Biochemist: A lone arginine sits among aspartates and glutamates at this site on an SMI1/KNR4 family protein from Streptomyces. Here is the target: MTPADAWADIEAWLRPNAPATFASLPEAASGHVLQDLQAHIGGALPAELKDALLRHDGAGEFMLPGFHRFSSADTIRREYVAWRVADERRIQQLRDKHPQNPGQYPRPLPGDHPLWHPCWIPVCHDESGNLLFVIHAEGEEAGRVGVFEHGDGASFPKGPAFDSLTRLLETTAQALRSASFPIWGEWEPYVDDQGFLEWKEA

And here is the starting minibinder: MITINDVRYQLRKVRRENPELEDEVHFINYYAYPSEEKKEFLKKLFLEITGGKGVLTADGLRKLYKEFKKFVEKKLKEENQ

Modelled complex:
């Protein structure tokens, strides 16, 4: 299954069940905005992220269980740049404190003020400044989804939803159809009186 | 009993109808949800403003923001001392 196929499944549920959420789904990202994002991350997008953005540039009012939304290309760029700047500032501060061996000082631990790794591409955001990101690097961790909490840093939950962006989308589509699927706890979808999808703990 | 997600839902509902309140909603979400202390304060304030009914209006949100911001600013000053 591709990200576009998973989106099609989500749309098929949304259209009859949460029409206001369905109506809020954005258009595809333009080639220009995708090129701008690639320029800022310094390389090609992960193929599955590009495929998802070519379906919808962001998520409108659609939320995952746990209240994250898939980010538009512009949101991805802004969040990536912001956290790369913060990461570079923190590393420079550590080097200034220890000038005799500037290349030997470790990156701050996740429990400090969180820092951003250059290969983390933020693909989801919530309104609280927390992110989900994919690892865009070669190797066994390629495409894995991490959680970034601005107060606590990065963590890597286990479970099939976190294996890739595609698996995250698939798991979300399954949660809608089964009316119960554990992602960050036990969550059930419901639709409010205005036609918007919401999530409640079971 | 209300949960923090009940408050979060009411913020989304009001924001959808009142897009000019986007910054207020962002401020509340940003400072409340990472902090158990701020979440508890926000829940209590929300109940006071809604009279226990749990339904937020645009004016209720503006009041919630003003009072929550005061609390946050007080806490940040205490942490800097």
């Amino acid at each position: 299954m591709t990200p576009a196929d998973a989106w099609a499944d989500i749309e098929a549920w949304l259209r009859p069940n949460a029409p206001a959420t369905f109506a809020s789904l954005p258009e595809a990202a333009s080639g220009h905005v995708l090129q701008d994002l690639q320029a800022h991350i310094g390389g090609a997008l992960p193929a599955e992220l590009k495929d998802a953005l070519l379906r919808h540039d962001g998520a409108g009012e659609f939320m995952l269980p746990g209240f994250h939304r898939f980010s538009s290309a512009d949101t991805i760029r802004r969040e990536y740049v912001a956290w790369r700047v913060a990461d570079e500032r923190r590393i420079q501060q550590l080097r200034d404190k220890h000038p005799q061996n500037p290349g030997q000082y470790p990156r701050p631990l996740p429990g400090d003020h969180p820092l951003w790794h250059p290969c983390w591409i933020p693909v989801c955001h919530d309104e609280s400044g927390n992110l989900l990101f994919v690892i865009h690097a070669e190797g066994e961790e390629a495409g894995r989804v991490g959680v970034f909490e601005h107060g606590d840093g990065a963590s890597f939950p286990k479970g099939p939803a976190f294996d890739s962006l595609t698996r995250l989308l698939e798991t979300t589509a399954q949660a809608l159809r089964s009316a119960s699927f554990p992602i960050w706890g036990e969550w059930e979808p419901y639709v409010d009186d205005q036609g918007f999808l919401e999530w409640k703990e079971a | 009993m209300i949960t923090i997600n009940d408050v979060r839902y009411q913020l989304r509902k009001v924001r959808r109808e009142n897009p000019e309140l986007e910054d207020e909603v962002h401020f509340i979400n940003y400072y409340a949800y990472p902090s158990e202390e701020k979440k508890e304060f926000l829940k209590k304030l929300f109940l006071e403003i809604t009279g226990g009914k749990g339904v937020l209006t645009a004016d209720g949100l503006r009041k919630l923001y003003k009072e929550f911001k005061k609390f946050v600013e007080k806490k940040l000053k205490e942490e800097n001392q």

How do they meet?

Structural biologist: All structures and effects here come from computation, with nothing measured in the lab. That arginine is the target's Arg69. The binder's first helix brings Tyr9, Arg12, Arg15 and Arg16 to the neighbouring acidic patch formed by the target's Glu61, Asp192 and Glu198. Its second helix and an adjoining loop meet the target's Glu127, Ser128 and His150. This design is our reference until another improves on it.

Biochemist: What happens when the binder changes Arg12 to Lys, Glu17 to His and Asn29 to Thr?

Structural biologist: The predicted effect is strongly negative. In the reference, Arg12 forms a salt bridge with the target's Glu198, Glu17 hydrogen-bonds to its Gln194, and Asn29 makes a backbone hydrogen bond with its Ser128. The new design has no reliable placement, and the changes cannot be separated.

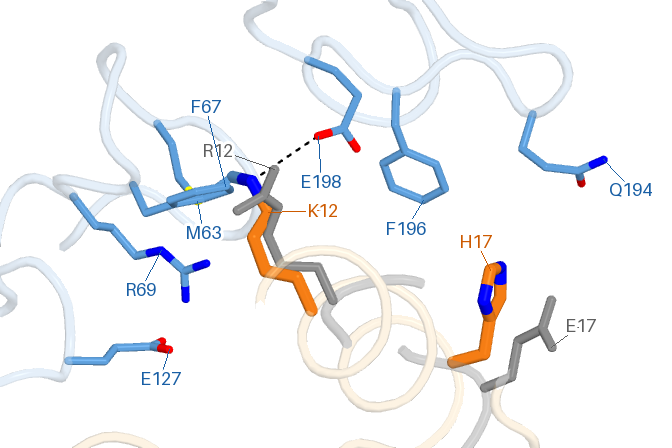
Arg12 to Lys and Glu17 to His, with old side chains gray, new ones orange, and target residues including Gln194 and Glu198 blue. Dashes in these pictures mark polar contacts in a single prediction; a bond that most other predictions lack is treated as absent in the text.

Biochemist: And Arg12, Lys13 and Arg16 each to Leu?

Structural biologist: A large negative effect is predicted. Lys13 only grazes the target, but Arg16 pairs with its Glu61, Asp192 and Glu198. Leucine cannot replace either arginine's salt bridges, which may be why the docking becomes uncertain.

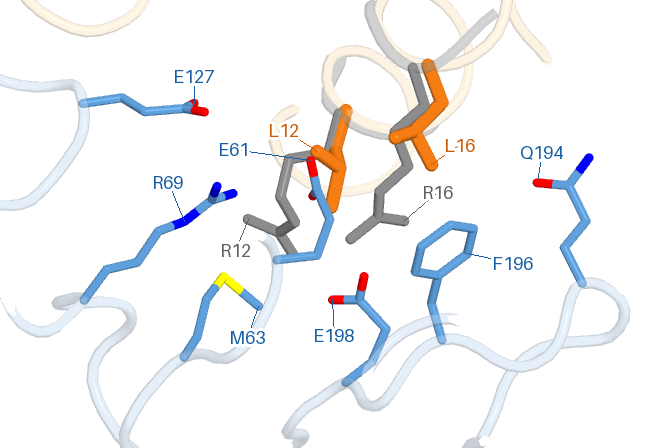
Arg12 and Arg16 to Leu, overlaid on the reference pose near the target's Glu61 and Glu198.

Biochemist: What about Arg15 to Tyr alone?

Structural biologist: Its predicted effect is sharply negative, with no dependable pose. Arg15 pairs with the target's Glu61, so losing that attraction plausibly outweighs any relief from repulsion by the target's Arg69.

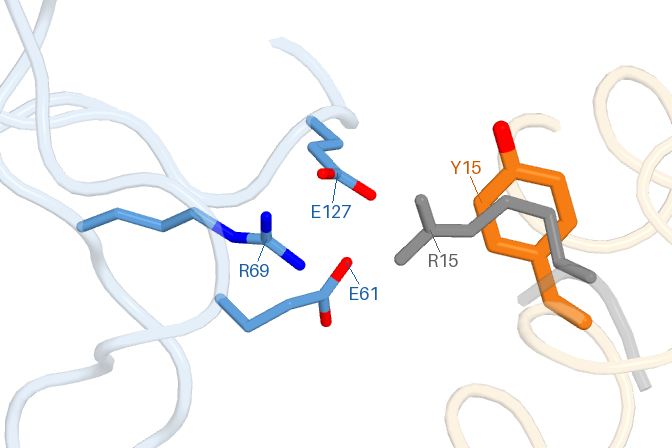
Arg15 to Tyr beside the target's Glu61 and Arg69.

Biochemist: And Arg12 to Lys by itself?

Structural biologist: The predicted effect is negative. Lysine still lies against the target's Met63 and pairs with its Glu198, but the binder's Tyr9 shifts from the target's Asp192 and Glu198 toward its Phe67 and Trp199. Arginine's longer reach and flat guanidinium group may matter beyond its charge.

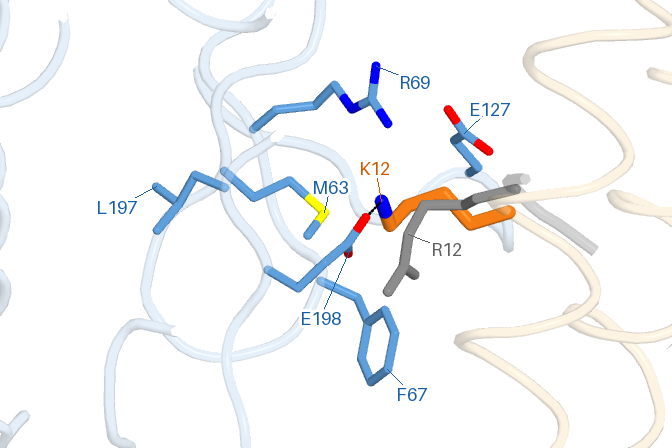
Arg12 to Lys near the target's Met63 and Glu198.

Biochemist: How do Arg8 to Asp, Arg16 to Glu and Tyr30 to Phe fare?

Structural biologist: Together they have a strongly negative predicted effect and leave the pose unresolved. In the reference, Arg8 rests on the target's Phe67 and Tyr30 on its His150. Glu16 would face acidic residues, making it a suspect, though an unproven one.

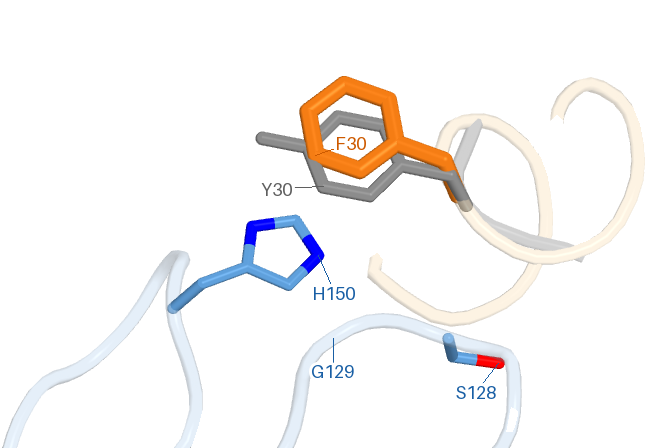
Tyr30 to Phe, overlaid on the reference pose near the target's His150.

Biochemist: What about Arg12 to Glu, Lys13 to Asn and Tyr33 to Leu?

Structural biologist: The prediction is heavily negative, without a trustworthy pose. The target's Glu198 could repel Glu12, but the design also replaces Tyr33, a loop residue lying against the target's Ser128.

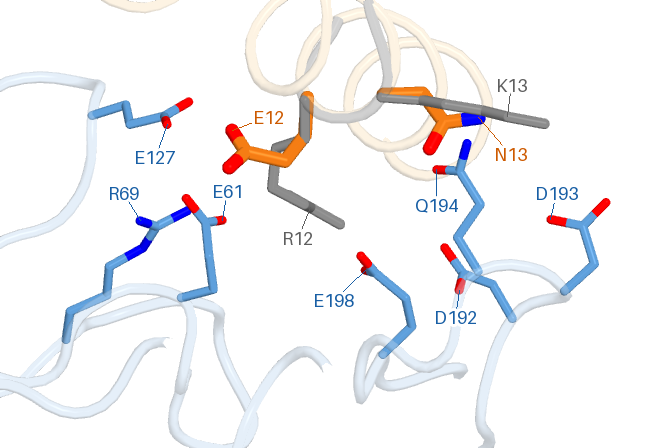
Arg12 to Glu and Lys13 to Asn, overlaid on the reference pose near the target's Gln194 and Glu198.

Biochemist: And Ile2 to Val?

Structural biologist: The predicted effect is positive, and this becomes the reference. Neither side chain, in a loop at the binder's N terminus, keeps contact with the target, so the cause is unclear. Elsewhere, Asn29 now nestles against the target's Ser128, Tyr30 gains a backbone hydrogen bond with its His150, and Tyr33 touches its Asn130.

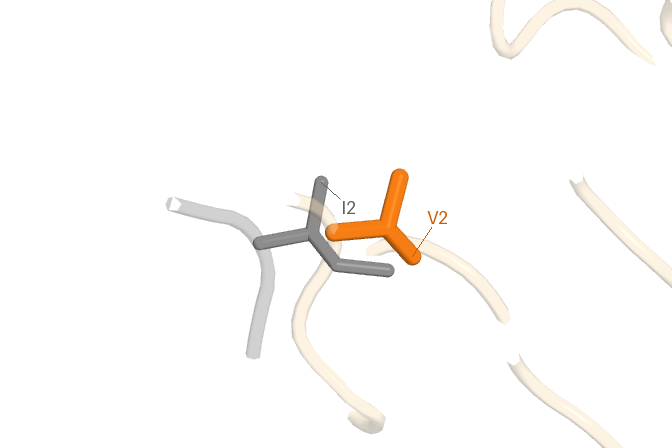
Ile2 to Val, with no target residue near enough to draw.

Biochemist: With Val2 carried forward, what does Tyr30 to His do?

Structural biologist: It has a negative predicted effect. From the second helix, tyrosine leans on and hydrogen-bonds with the target's His150, whereas histidine only brushes its Glu127 and Ser128. The smaller ring seems unable to fill the same role.

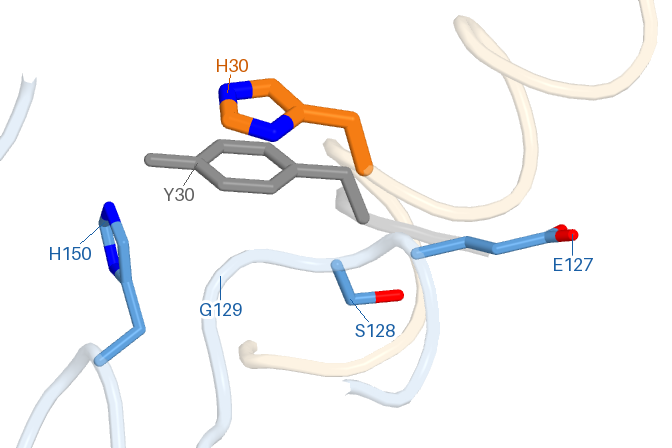
Tyr30 to His near the target's Ser128 and His150.

Biochemist: And Arg15 to Gly, Tyr30 to Lys and Gly54 to Pro?

Structural biologist: The predicted effect is negative and large. Gly15 gives up the salt bridge to the target's Glu61, and Lys30 loses hold of its His150. Loop position 54 stays off the interface, although proline could strain the binder's backbone. Any of these could contribute.

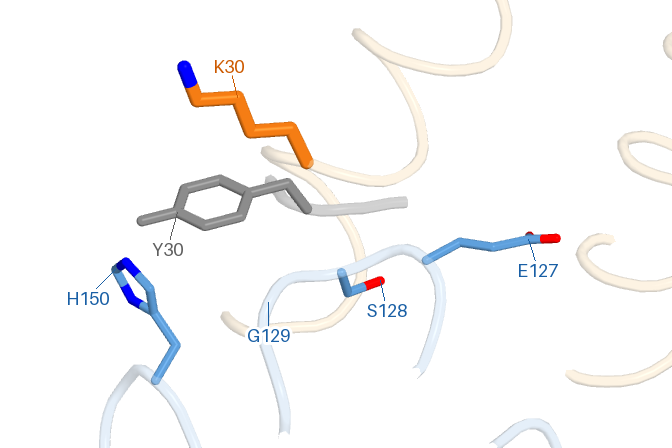
Tyr30 to Lys near the target's Glu127, Ser128 and His150.

Biochemist: What about Tyr33 to Asn?

Structural biologist: Here the predicted effect is negative. Tyrosine touches the target's Ser128 and Asn130 and hydrogen-bonds to its Glu149. Asparagine trades that bond for others with the target's Asn130 and His150, while the binder's Asn29 loses its packing against Ser128. New hydrogen bonds need not mean a better fit.

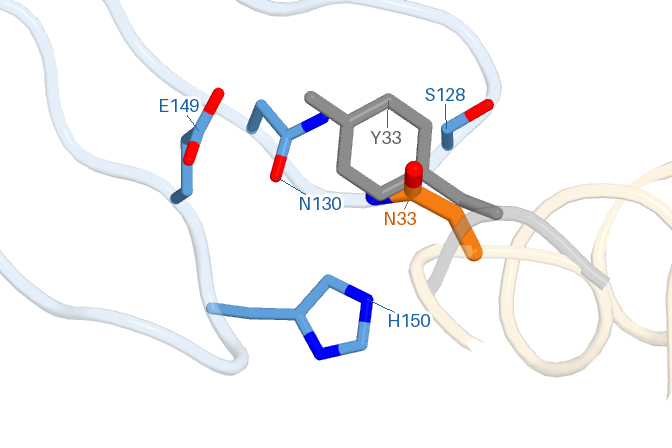
Tyr33 to Asn among the target's Ser128, Asn130, Glu149 and His150.

Biochemist: And Tyr33 to Thr?

Structural biologist: The predicted effect is neutral, so the reference stays. Threonine gives up the target's Asn130 and Glu149 but both touches and hydrogen-bonds to its Ser128. An aromatic ring appears dispensable here.

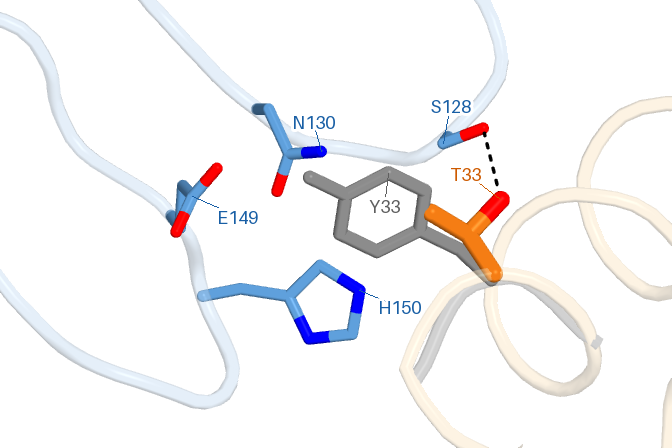
Tyr33 to Thr near the target's Ser128 and Asn130.

Biochemist: How about Tyr9 to Arg, Arg16 to Leu and Asn29 to His?

Structural biologist: A strongly negative effect is predicted, with no settled pose. The design removes Tyr9's hydrogen bond to the target's Asp192, Arg16's salt bridges and Asn29's fit against the target's Ser128. Both helices change, so the blame cannot be assigned.

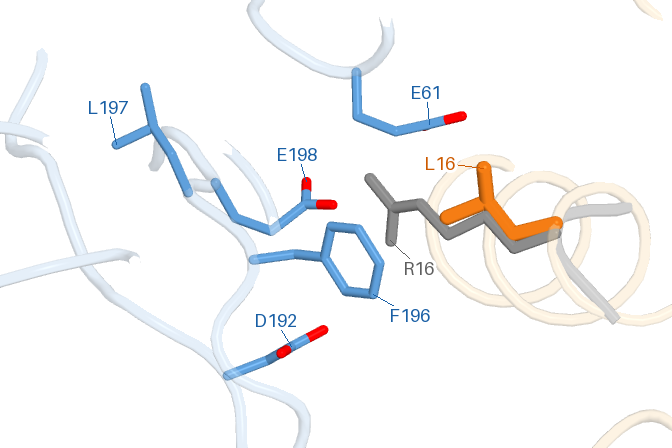
Arg16 to Leu, overlaid on the reference pose near the target's Glu61, Phe196 and Glu198.

Biochemist: And Lys13 to Met, Arg16 to Glu and Tyr30 to Trp?

Structural biologist: Their predicted effect is severely negative, and the placement is uncertain. Charge reversal at position 16 could disrupt the first helix's contacts, and tryptophan might crowd the target's His150, but neither change is seen alone.

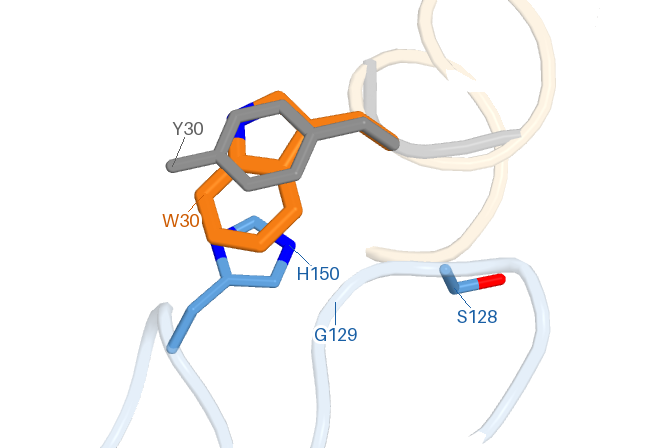
Tyr30 to Trp, overlaid on the reference pose near the target's Gly129 and His150.

Biochemist: What does Arg12 to Asp do?

Structural biologist: The predicted effect is strongly negative, leaving no credible pose. In the current reference, Arg12 pairs with both Glu127 and Glu198 of the target. Aspartate is short and carries their charge, so attraction probably turns to repulsion.

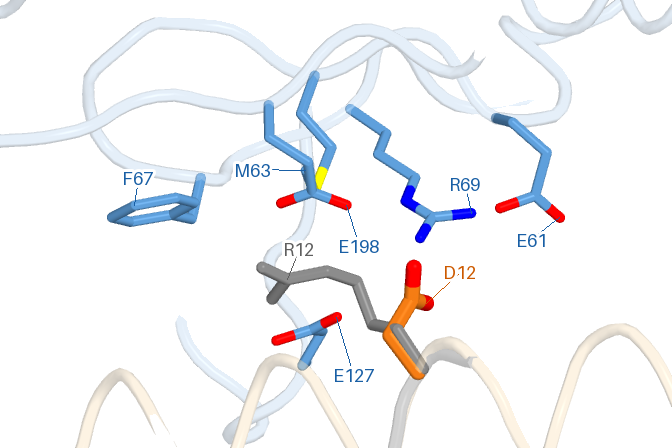
Arg12 to Asp near the target's Met63, Glu127 and Glu198.

Biochemist: And Asn29 to Glu?

Structural biologist: That carries a large negative predicted effect. Glutamate keeps the backbone hydrogen bond with the target's Ser128 but no longer fits snugly against that residue. It also lies against the target's Glu127, where an added negative charge is probably unwelcome.

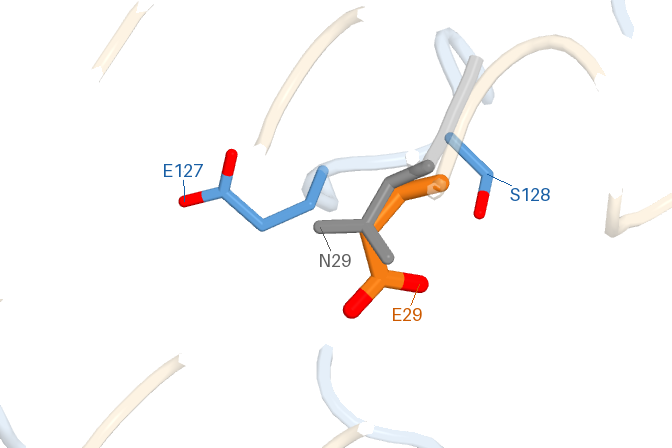
Asn29 to Glu beside the target's Glu127 and Ser128.

Biochemist: What about Arg8 to Phe, Tyr9 to Asn and Tyr33 to Phe?

Structural biologist: The prediction is strongly negative, with the docking in doubt. Arg8 now only skims the target, but Asn9 lacks the ring that lies against the target's Asp192 and Glu198, and Phe33 lacks a hydroxyl for its Glu149. Since position 33 tolerates threonine, I suspect position 9, without proof.

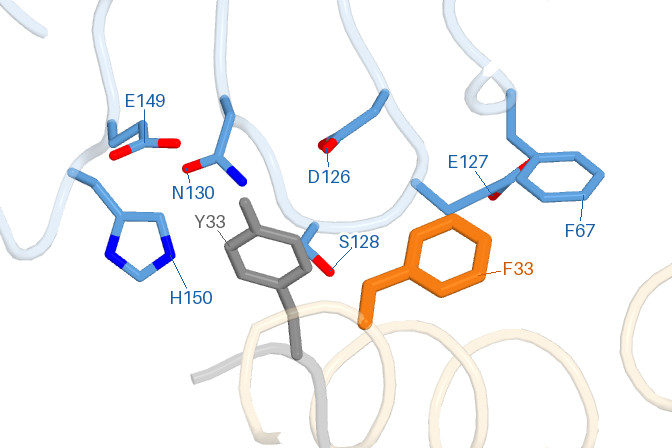
Tyr33 to Phe near the target's Ser128, Asn130 and Glu149.

Biochemist: And His26 to Phe, Tyr33 to Asp and Lys53 to Glu?

Structural biologist: The predicted effect is positive, making this the new reference. On the second helix, His26 scarcely reaches the target, whereas Phe26 settles against its Ser128 and Gly129, where glycine leaves room for a ring. Asp33 hydrogen-bonds to the target's Ser128 and Asn130, despite the like charge of its nearby Asp126. Loop position 53 stays clear of the interface. No single change can take the credit.

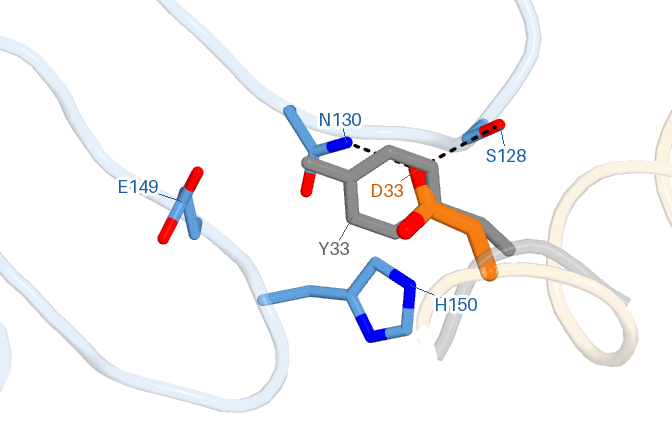
Tyr33 to Asp near the target's Ser128, Asn130, Glu149 and His150.

Biochemist: Which design comes out best overall?

Structural biologist: That one, carrying Val2, Phe26, Asp33 and Glu53. It is predicted to be far better than the start, with a confidently modelled interface. Its sequence is: MVTINDVRYQLRKVRRENPELEDEVFFINYYADPSEEKKEFLKKLFLEITGGEGVLTADGLRKLYKEFKKFVEKKLKEENQ

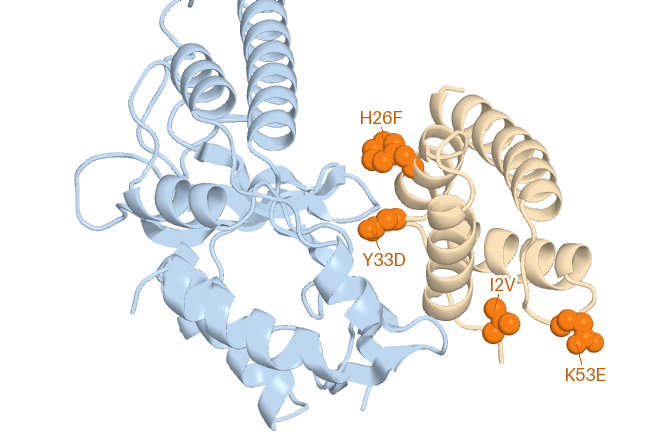
The final complex, with the target pale blue, the binder pale orange and side chains that differ from the start as orange spheres.

Biochemist: So what does this target want from a binder?

Structural biologist: On the first helix, the predictions favor arginines at 12 and 16, reaching the target's Glu61, Glu127 and Glu198 despite its Arg69, and Tyr9 against its Asp192. The evidence is most direct for Arg12, where even lysine falls short, since positions 9 and 16 change only alongside others. Arg15 is also favored over tyrosine, though it is not among the final design's main contacts.

Around the target's Ser128, they favor a small neutral amide at 29 and tyrosine at 30 against the target's His150. Position 33 can be small and polar, though asparagine fares worse, and Asp33 and Phe26 are supported only as part of a combination. The predictions argue against acids at 12 or 29, and against stripping positive charge from the face that meets the acidic patch.